The target was a DUF4440 domain-containing protein from Actinomycetes.

Target sequence: MNAHDTETEPFAGLHAHLAAYVTAFNAGDAQAVDQVYEEASVVVPSPGVPMTGPARAAATAHLLSWGLPIEAALRHVYVCGDIALLIVDWAIRGTAPDGTAVDLSGTSTDVVRQGPDGRWCYVIDNPFGTAMPESGAG

Starting minibinder sequence: GSEKLTKEDLDLIEKMLEKAVKEEGSEPAKKMLKKLRKAKKAGKVSKSQTQQFTFFMRTVTPNYLKDLKELREKLAQ

The predicted pose of the binder on its target:
Amino acid sequence: MNAHDTETEPFAGLHAHLAAYVTAFNAGDAQAVDQVYEEASVVVPSPGVPMTGPARAAATAHLLSWGLPIEAALRHVYVCGDIALLIVDWAIRGTAPDGTAVDLSGTSTDVVRQGPDGRWCYVIDNPFGTAMPESGAG
Amino acid sequence: GSEKLTKEDLDLIEKMLEKAVKEEGSEPAKKMLKKLRKAKKAGKVSKSQTQQFTFFMRTVTPNYLKDLKELREKLAQ
């Protein structure tokens, strides 16, 4: 059965995807986080700097090893068949064990795809996707 | 801590990126190094750029805080 038989429930699956990511992230569970990504997915940890393959998985694991929680709120969702664009406001805030204050935030532009099992997985994870270029220098 | 990266912080981050390029040939680190040097030459680092540099360093350098602290202690001696 195709997940698009009704228009009313794509958001439930997409909210479930984001919740699974946040839960796995906050548990520090790198393998669980990796399961919400497609194998060939791209992460863009800084505008214009894409990472794929083992580097993508390692980057996620490294961020998790920091041990601070993420908050994420789904601002907008645009669905086209088995592809969705997510606009997500996120923040990572806390105090590292050495007393360093951390206050990172952004708005991501993420692409997710629905697989044969009906689950949505990241194709592109772009945490600073709405960042404006520098004035005149970009 | 400070809400902005200091000049000293930028110099330390540059050294960390140079090491990643030299030792691993990291293409992402090479791209970030170009962006960092451009920001240093411009004399300003915006809050957005600060978050981008910090986020990137934490994703590719899991001991970022430890490494930065060690470098600061060496410079203070």

All structures and binding outcomes described here were predicted computationally, and none was measured.

## Round 1: Phe55 to Asn

When Phe55, in the binder's third helix, was mutated to Asn, predicted affinity fell sharply relative to the starting design. The phenyl ring had rested among target residues Pro45, Leu63, Trp90, Pro127 and Phe128, whereas the variant could not be placed reliably on the target. A small, polar amide is probably a poor match for such a hydrophobic pocket.

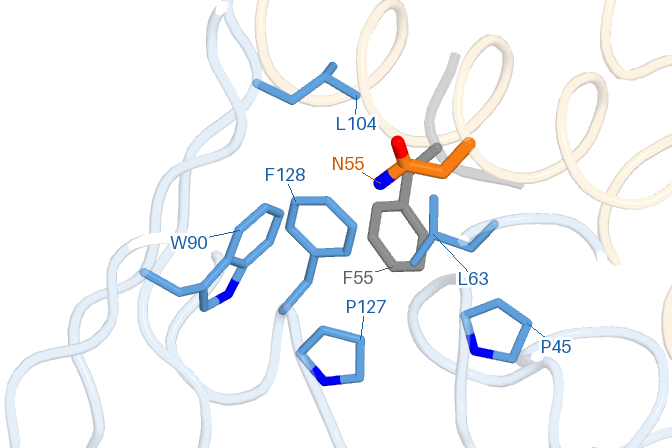
Binder Phe55 to Asn, overlaid on the earlier design's pose, with the old side chain in gray, the new one in orange and target Pro45, Leu63, Trp90, Leu104, Pro127 and Phe128 in blue. Only one of the repeated predictions is pictured each time, with dashes for its possible hydrogen bonds; the text goes by what most predictions agree on, which may be fewer bonds.

## Round 2: Gln49 to Lys

Mutating Gln49 to Lys, also in the binder's third helix, was predicted to be harmless but brought no gain. A hydrogen bond to target Glu134 became a salt bridge with the same residue, apparently an even exchange. The starting design was retained.

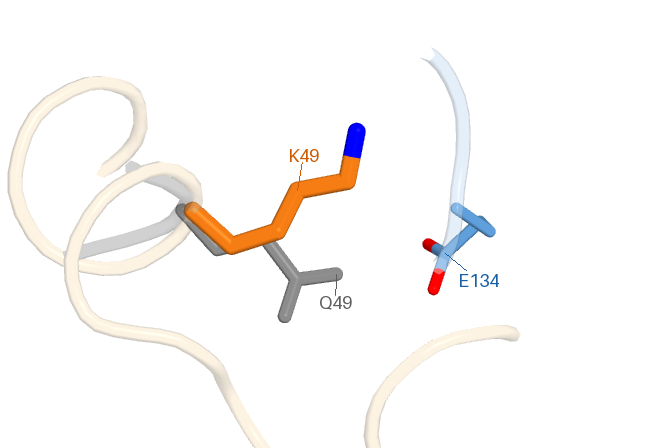
Binder Gln49 to Lys beside target Glu134.

## Round 3: Pro28 to Asp

In the binder's second helix, Pro28 to Asp had a strongly negative predicted effect. Proline had lain against target Met51, and no dependable bound arrangement emerged with aspartate. Setting a charge beside the nonpolar methionine, losing the compact proline ring, or both could have been responsible.

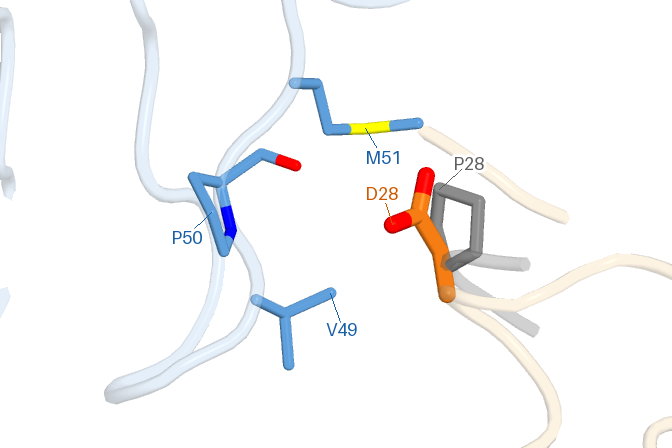
Binder Pro28 to Asp with target Val49, Pro50 and Met51.

## Round 4: Lys35 to Glu

Lys35 to Glu, a charge reversal in the same binder helix, was expected to hurt badly. Lysine had formed hydrogen bonds to target Ser46 and the backbone of target Pro47, while the variant's position on the target was uncertain. A glutamate carboxylate cannot donate hydrogen bonds, so it probably could not hold this loop as lysine had.

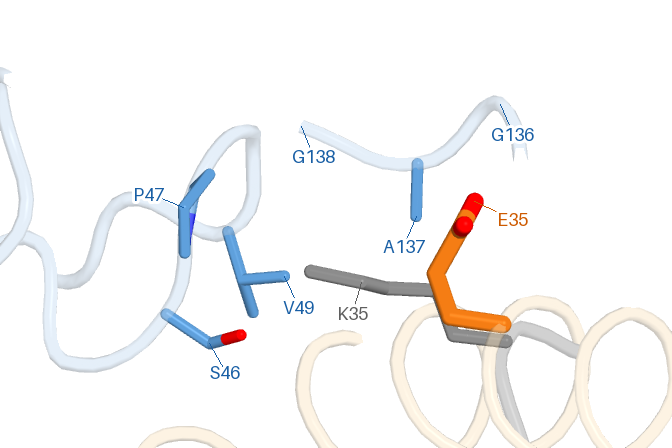
Binder Lys35 to Glu near target Ser46, Pro47, Val49 and Gly136 through Gly138.

## Round 5: Pro28 to Val and Gln51 to Val

Together, the binder mutations Pro28 to Val and Gln51 to Val lowered predicted affinity steeply. Pro28 had touched target Met51, and Gln51, in the third helix, had leaned on target Leu104 and Phe128 while hydrogen bonding to the backbone of Ser105. Valine's side chain cannot make that bond, but the variant gave no trustworthy complex and the loss could not be divided between the mutations.

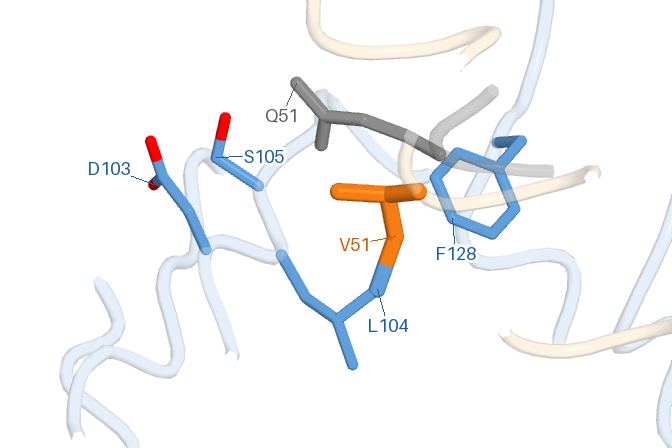
Binder Gln51 to Val with target Asp103, Leu104, Ser105 and Phe128.

## Round 6: Phe55 to Leu

With binder Phe55 mutated to Leu, predicted affinity was essentially unchanged, and the starting design stayed in place. Leucine still met target Pro45, Leu63, Pro127 and Phe128, although it no longer reached Trp90. Set beside the asparagine result, this suggested that the pocket depended more on hydrophobic bulk than on an aromatic ring.

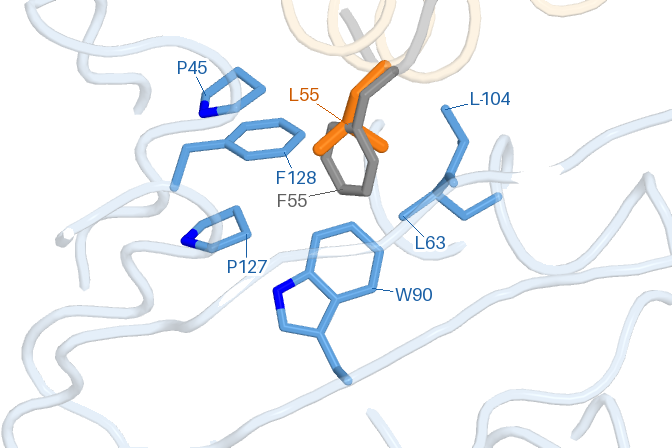
Binder Phe55 to Leu among target Pro45, Leu63, Trp90, Leu104, Pro127 and Phe128.

## Round 7: Gln51 to Lys

The binder mutation Gln51 to Lys was predicted to be harmful. Glutamine had combined contact with target Leu104 and Phe128 with a hydrogen bond to the Ser105 backbone, but lysine's contacts could not be established. A neutral amide may suit this partly nonpolar strand better than a longer, charged group that is costly to remove from water.

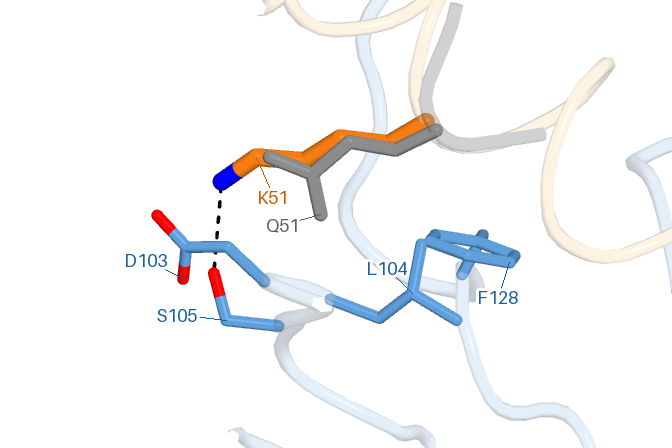
Binder Gln51 to Lys alongside target Asp103, Leu104, Ser105 and Phe128.

## Round 8: Gln52 to Tyr

Mutation of Gln52 to Tyr in the binder's third helix caused a large fall in predicted affinity. Glutamine had fitted against target Pro47 and Phe128, and the tyrosine variant had no well-defined binding mode. The rigid ring may have been too large for the space, although this remained an inference.

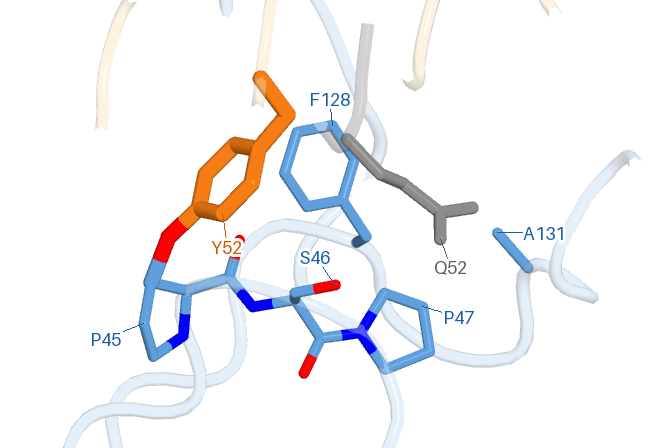
Binder Gln52 to Tyr with target Pro45, Ser46, Pro47, Phe128 and Ala131.

## Round 9: Phe56 to Ile and Leu65 to Ile

For Phe56 to Ile and Leu65 to Ile, in the binder's third and fourth helices, the predicted effect was negative. Phe56 had covered target Pro45, and Leu65 had met target Trp66 and Thr100. Neither isoleucine could be located with confidence at the interface. Both positions stayed hydrophobic, so altered shape or isoleucine's lower helix propensity may have mattered at either site.

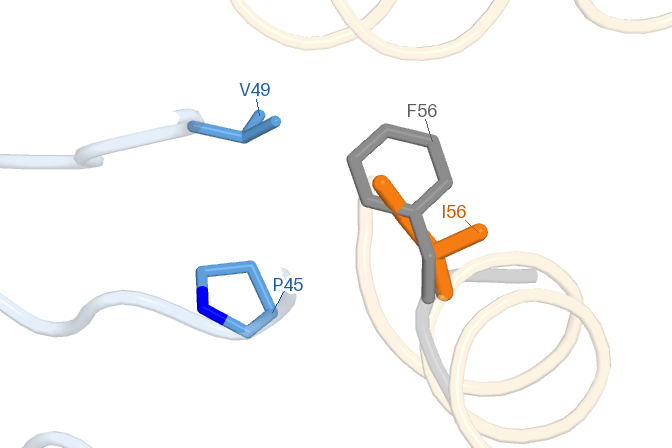
Binder Phe56 to Ile next to target Pro45 and Val49.

## Round 10: Gln51 to Ser and Phe56 to Ser

Combining Gln51 to Ser with Phe56 to Ser in the binder was predicted to be very harmful. No reliable complex was obtained. Serine may have been too short either to reach the target's Ser105 backbone from position 51 or to cover its Pro45 from position 56, but these effects were not separated.

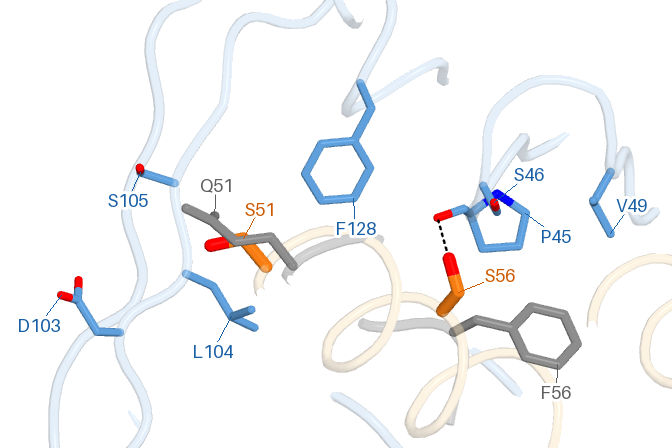
Binder Gln51 to Ser and Phe56 to Ser, with target residues including Pro45, Val49, Leu104, Ser105 and Phe128.

## Round 11: Phe56 to Trp

When binder Phe56 alone was mutated to Trp, predicted affinity dropped markedly. The contact with target Pro45 gave way to an uncertain placement of the whole binder. Aromatic character was evidently insufficient, and the larger indole may not have fitted where the phenyl ring had.

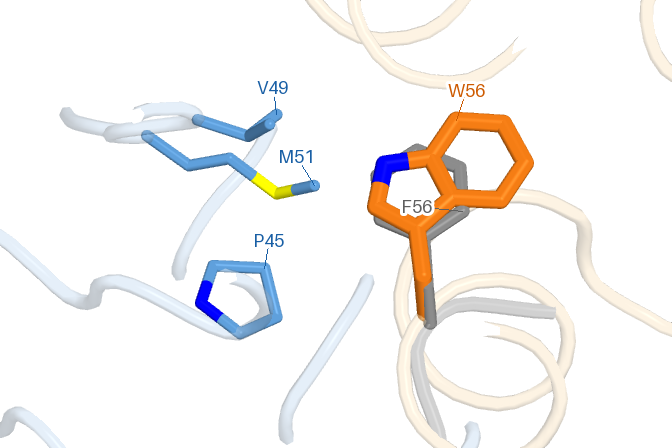
Binder Phe56 to Trp near target Pro45, Val49 and Met51.

## Round 12: Arg58 to Leu

Mutating Arg58 to Leu in the binder's third helix raised predicted affinity greatly, making this variant the best design so far. Arginine had rested on target Trp66, and leucine kept that contact while adding a hydrogen bond to it through its own backbone. An uncharged, helix-favoring side chain plausibly covered the tryptophan without the cost of partly burying a charge.

Elsewhere, binder Ser46 gained a hydrogen bond to target Glu134, binder Gln51 gained one to the backbone of target Asp103, and binder Phe55 reached target Leu104. These additions suggested a closer fit along the helix.

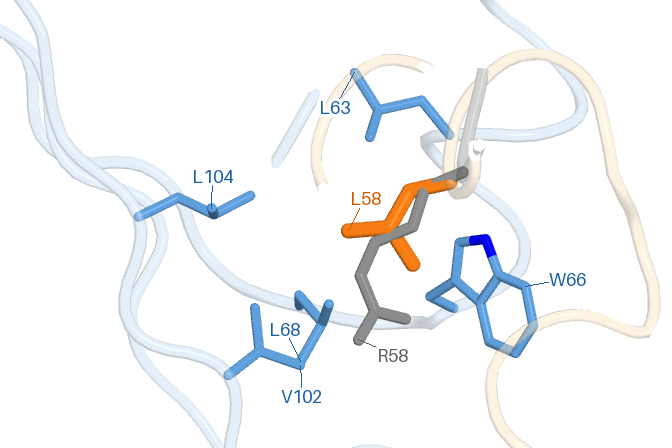
Binder Arg58 to Leu with target Leu63, Trp66, Leu68, Val102 and Leu104.

## Round 13: Lys35 to Ser and Thr59 to Val

Added to the Leu58 design, Lys35 to Ser and Thr59 to Val were expected to hurt, and neither was kept. Serine made no stable contact in place of lysine's hydrogen bonds to target Ser46 and Pro47. In the third helix, valine preserved threonine's contacts with target Ala59 and Leu63 and added Pro45, but the backbone hydrogen bond to target His62 disappeared. A bond between binder Gln52 and target Ser46 was also lost. The missing polar contacts probably outweighed the added packing, though neither mutation was tested alone.

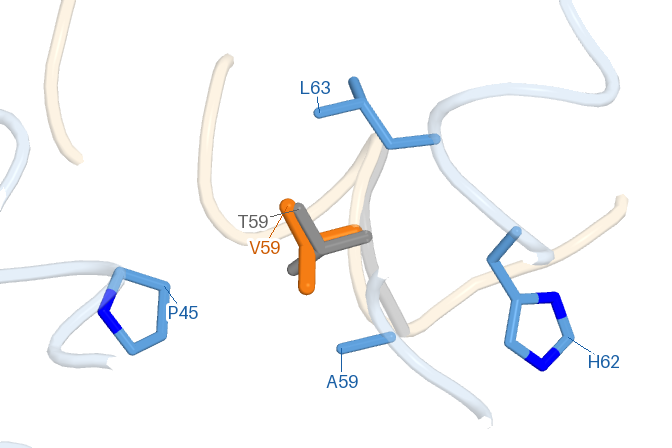
Binder Thr59 to Val among target Pro45, Ala59, His62 and Leu63.

## Round 14: Pro28 to His

Binder Pro28 to His sent predicted affinity far below that of the best design so far. Histidine kept the contact with target Met51, and added one with Val49 and a hydrogen bond to the Pro50 backbone, while binder Gln52 lost its bond to target Ser46. These contacts did not explain so large a fall. Taken with the aspartate and valine variants, the result hinted that proline's compact shape or backbone constraint mattered.

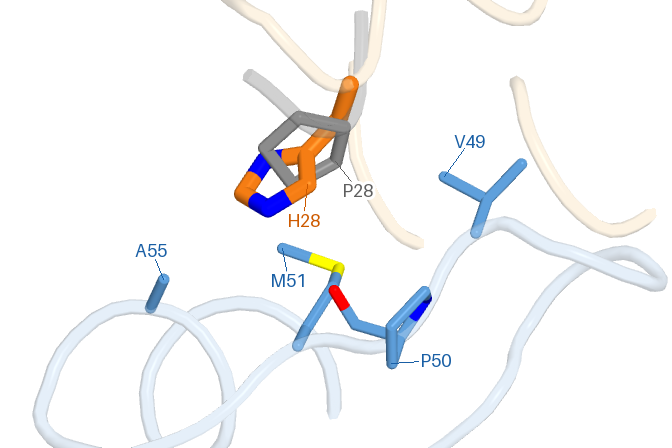
Binder Pro28 to His beside target Val49, Pro50, Met51 and Ala55.

## Round 15: Lys31 to Leu and Met32 to Gln

In the binder's second helix, Lys31 to Leu and Met32 to Gln were jointly predicted to be helpful, and both were carried forward with Leu58. Leucine lay against target Val49, as lysine had. Methionine had touched target Ser46 and Val49, whereas glutamine formed a hydrogen bond to that serine. Binder Phe56 also gained contact with target Val49, although the hydrogen bonds from binder Gln51 to target Asp103 and from binder Gln52 to target Ser46 were lost. The pair may have matched the loop better by offering a polar partner to its serine and a nonpolar one to its valine.

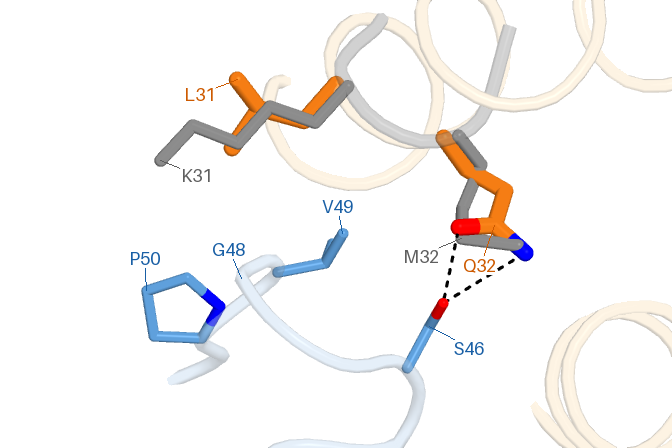
Binder Lys31 to Leu and Met32 to Gln with target Ser46, Gly48, Val49 and Pro50.

## Round 16: Thr61 to Asp

Thr61 to Asp, in the loop after the binder's third helix, had a positive predicted effect and became part of the best design so far. Threonine had only grazed target Trp66, and aspartate was similarly peripheral to target His62 and Trp66. The contacts therefore left the gain unexplained, although aspartate might have favored the local loop conformation.

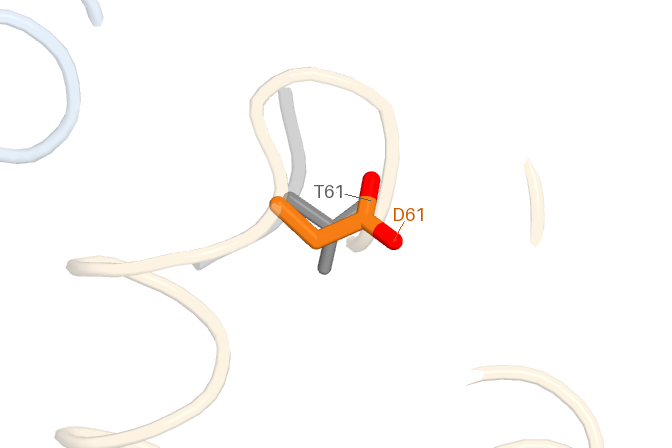
Binder Thr61 to Asp, with no target residue near enough to be drawn.

## Round 17: Leu31 to Lys and Val60 to Phe

Reverting binder Leu31 to Lys while mutating Val60 to Phe left predicted affinity about level, and the pair was not adopted. Lysine maintained the contact with target Val49. At the end of the third helix, valine had sat against target Met51, whereas phenylalanine only brushed Met51 and His62. Both binder positions may have been tolerant, unless opposing effects cancelled.

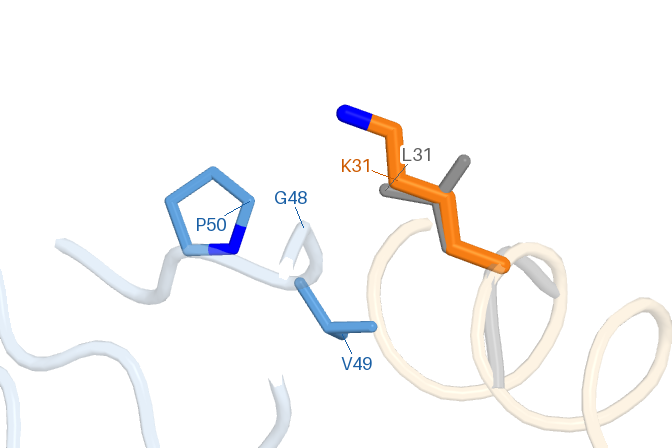
Binder Leu31 to Lys near target Gly48, Val49 and Pro50.

## The resulting design and the target's preferences

The best design overall was that of round 16, carrying Lys31 to Leu, Met32 to Gln, Arg58 to Leu and Thr61 to Asp. Its predicted affinity was far above that of the starting design, and its interface was modelled with confidence.

Final minibinder sequence: GSEKLTKEDLDLIEKMLEKAVKEEGSEPAKLQLKKLRKAKKAGKVSKSQTQQFTFFMLTVDPNYLKDLKELREKLAQ

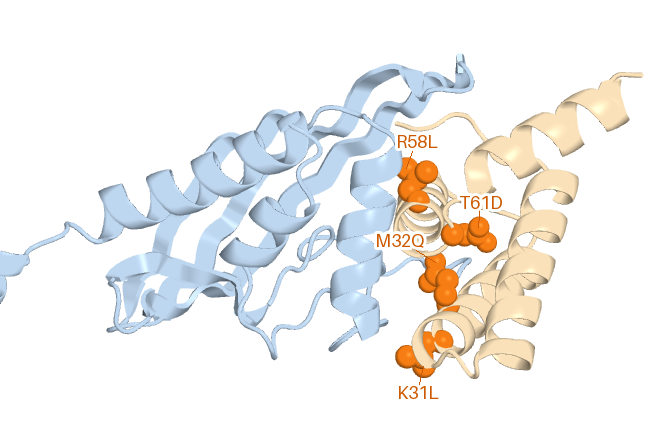
The whole final complex, with the target in pale blue, the binder in pale orange and the side chains that differ from the start as orange spheres.

The predictions favored a binder whose third helix presented a well-fitted hydrophobic face. This meant Phe or Leu at position 55 for the target pocket around Pro45, Leu63, Pro127 and Phe128, Phe at 56 against target Pro45, and Leu rather than Arg at 58 against target Trp66. Neutral polar residues bordered this face, with binder Gln51 bonding to the target's Ser105 backbone, Gln52 resting on target Pro47 and Phe128, and Thr59 meeting the target helix at Ala59, His62 and Leu63.

In the binder's second helix, the predictions favored Pro28 beside target Met51 and the hydrogen bond donor Lys35 at target Ser46 and Pro47. Binder Gln32, which also bonded to that serine, was favored in combination with Leu31. Asp was preferred at binder position 61 despite little contact, while position 49 accepted Gln or Lys, and positions 31 and 60 appeared permissive when changed together.

The clearest binder changes to avoid were a small polar residue at 55, replacement of Pro28, a negative charge at 35, Lys at 51, and added bulk in the form of Tyr at 52 or Trp at 56. Extra contacts alone did not ensure higher predicted affinity, as histidine at position 28 showed.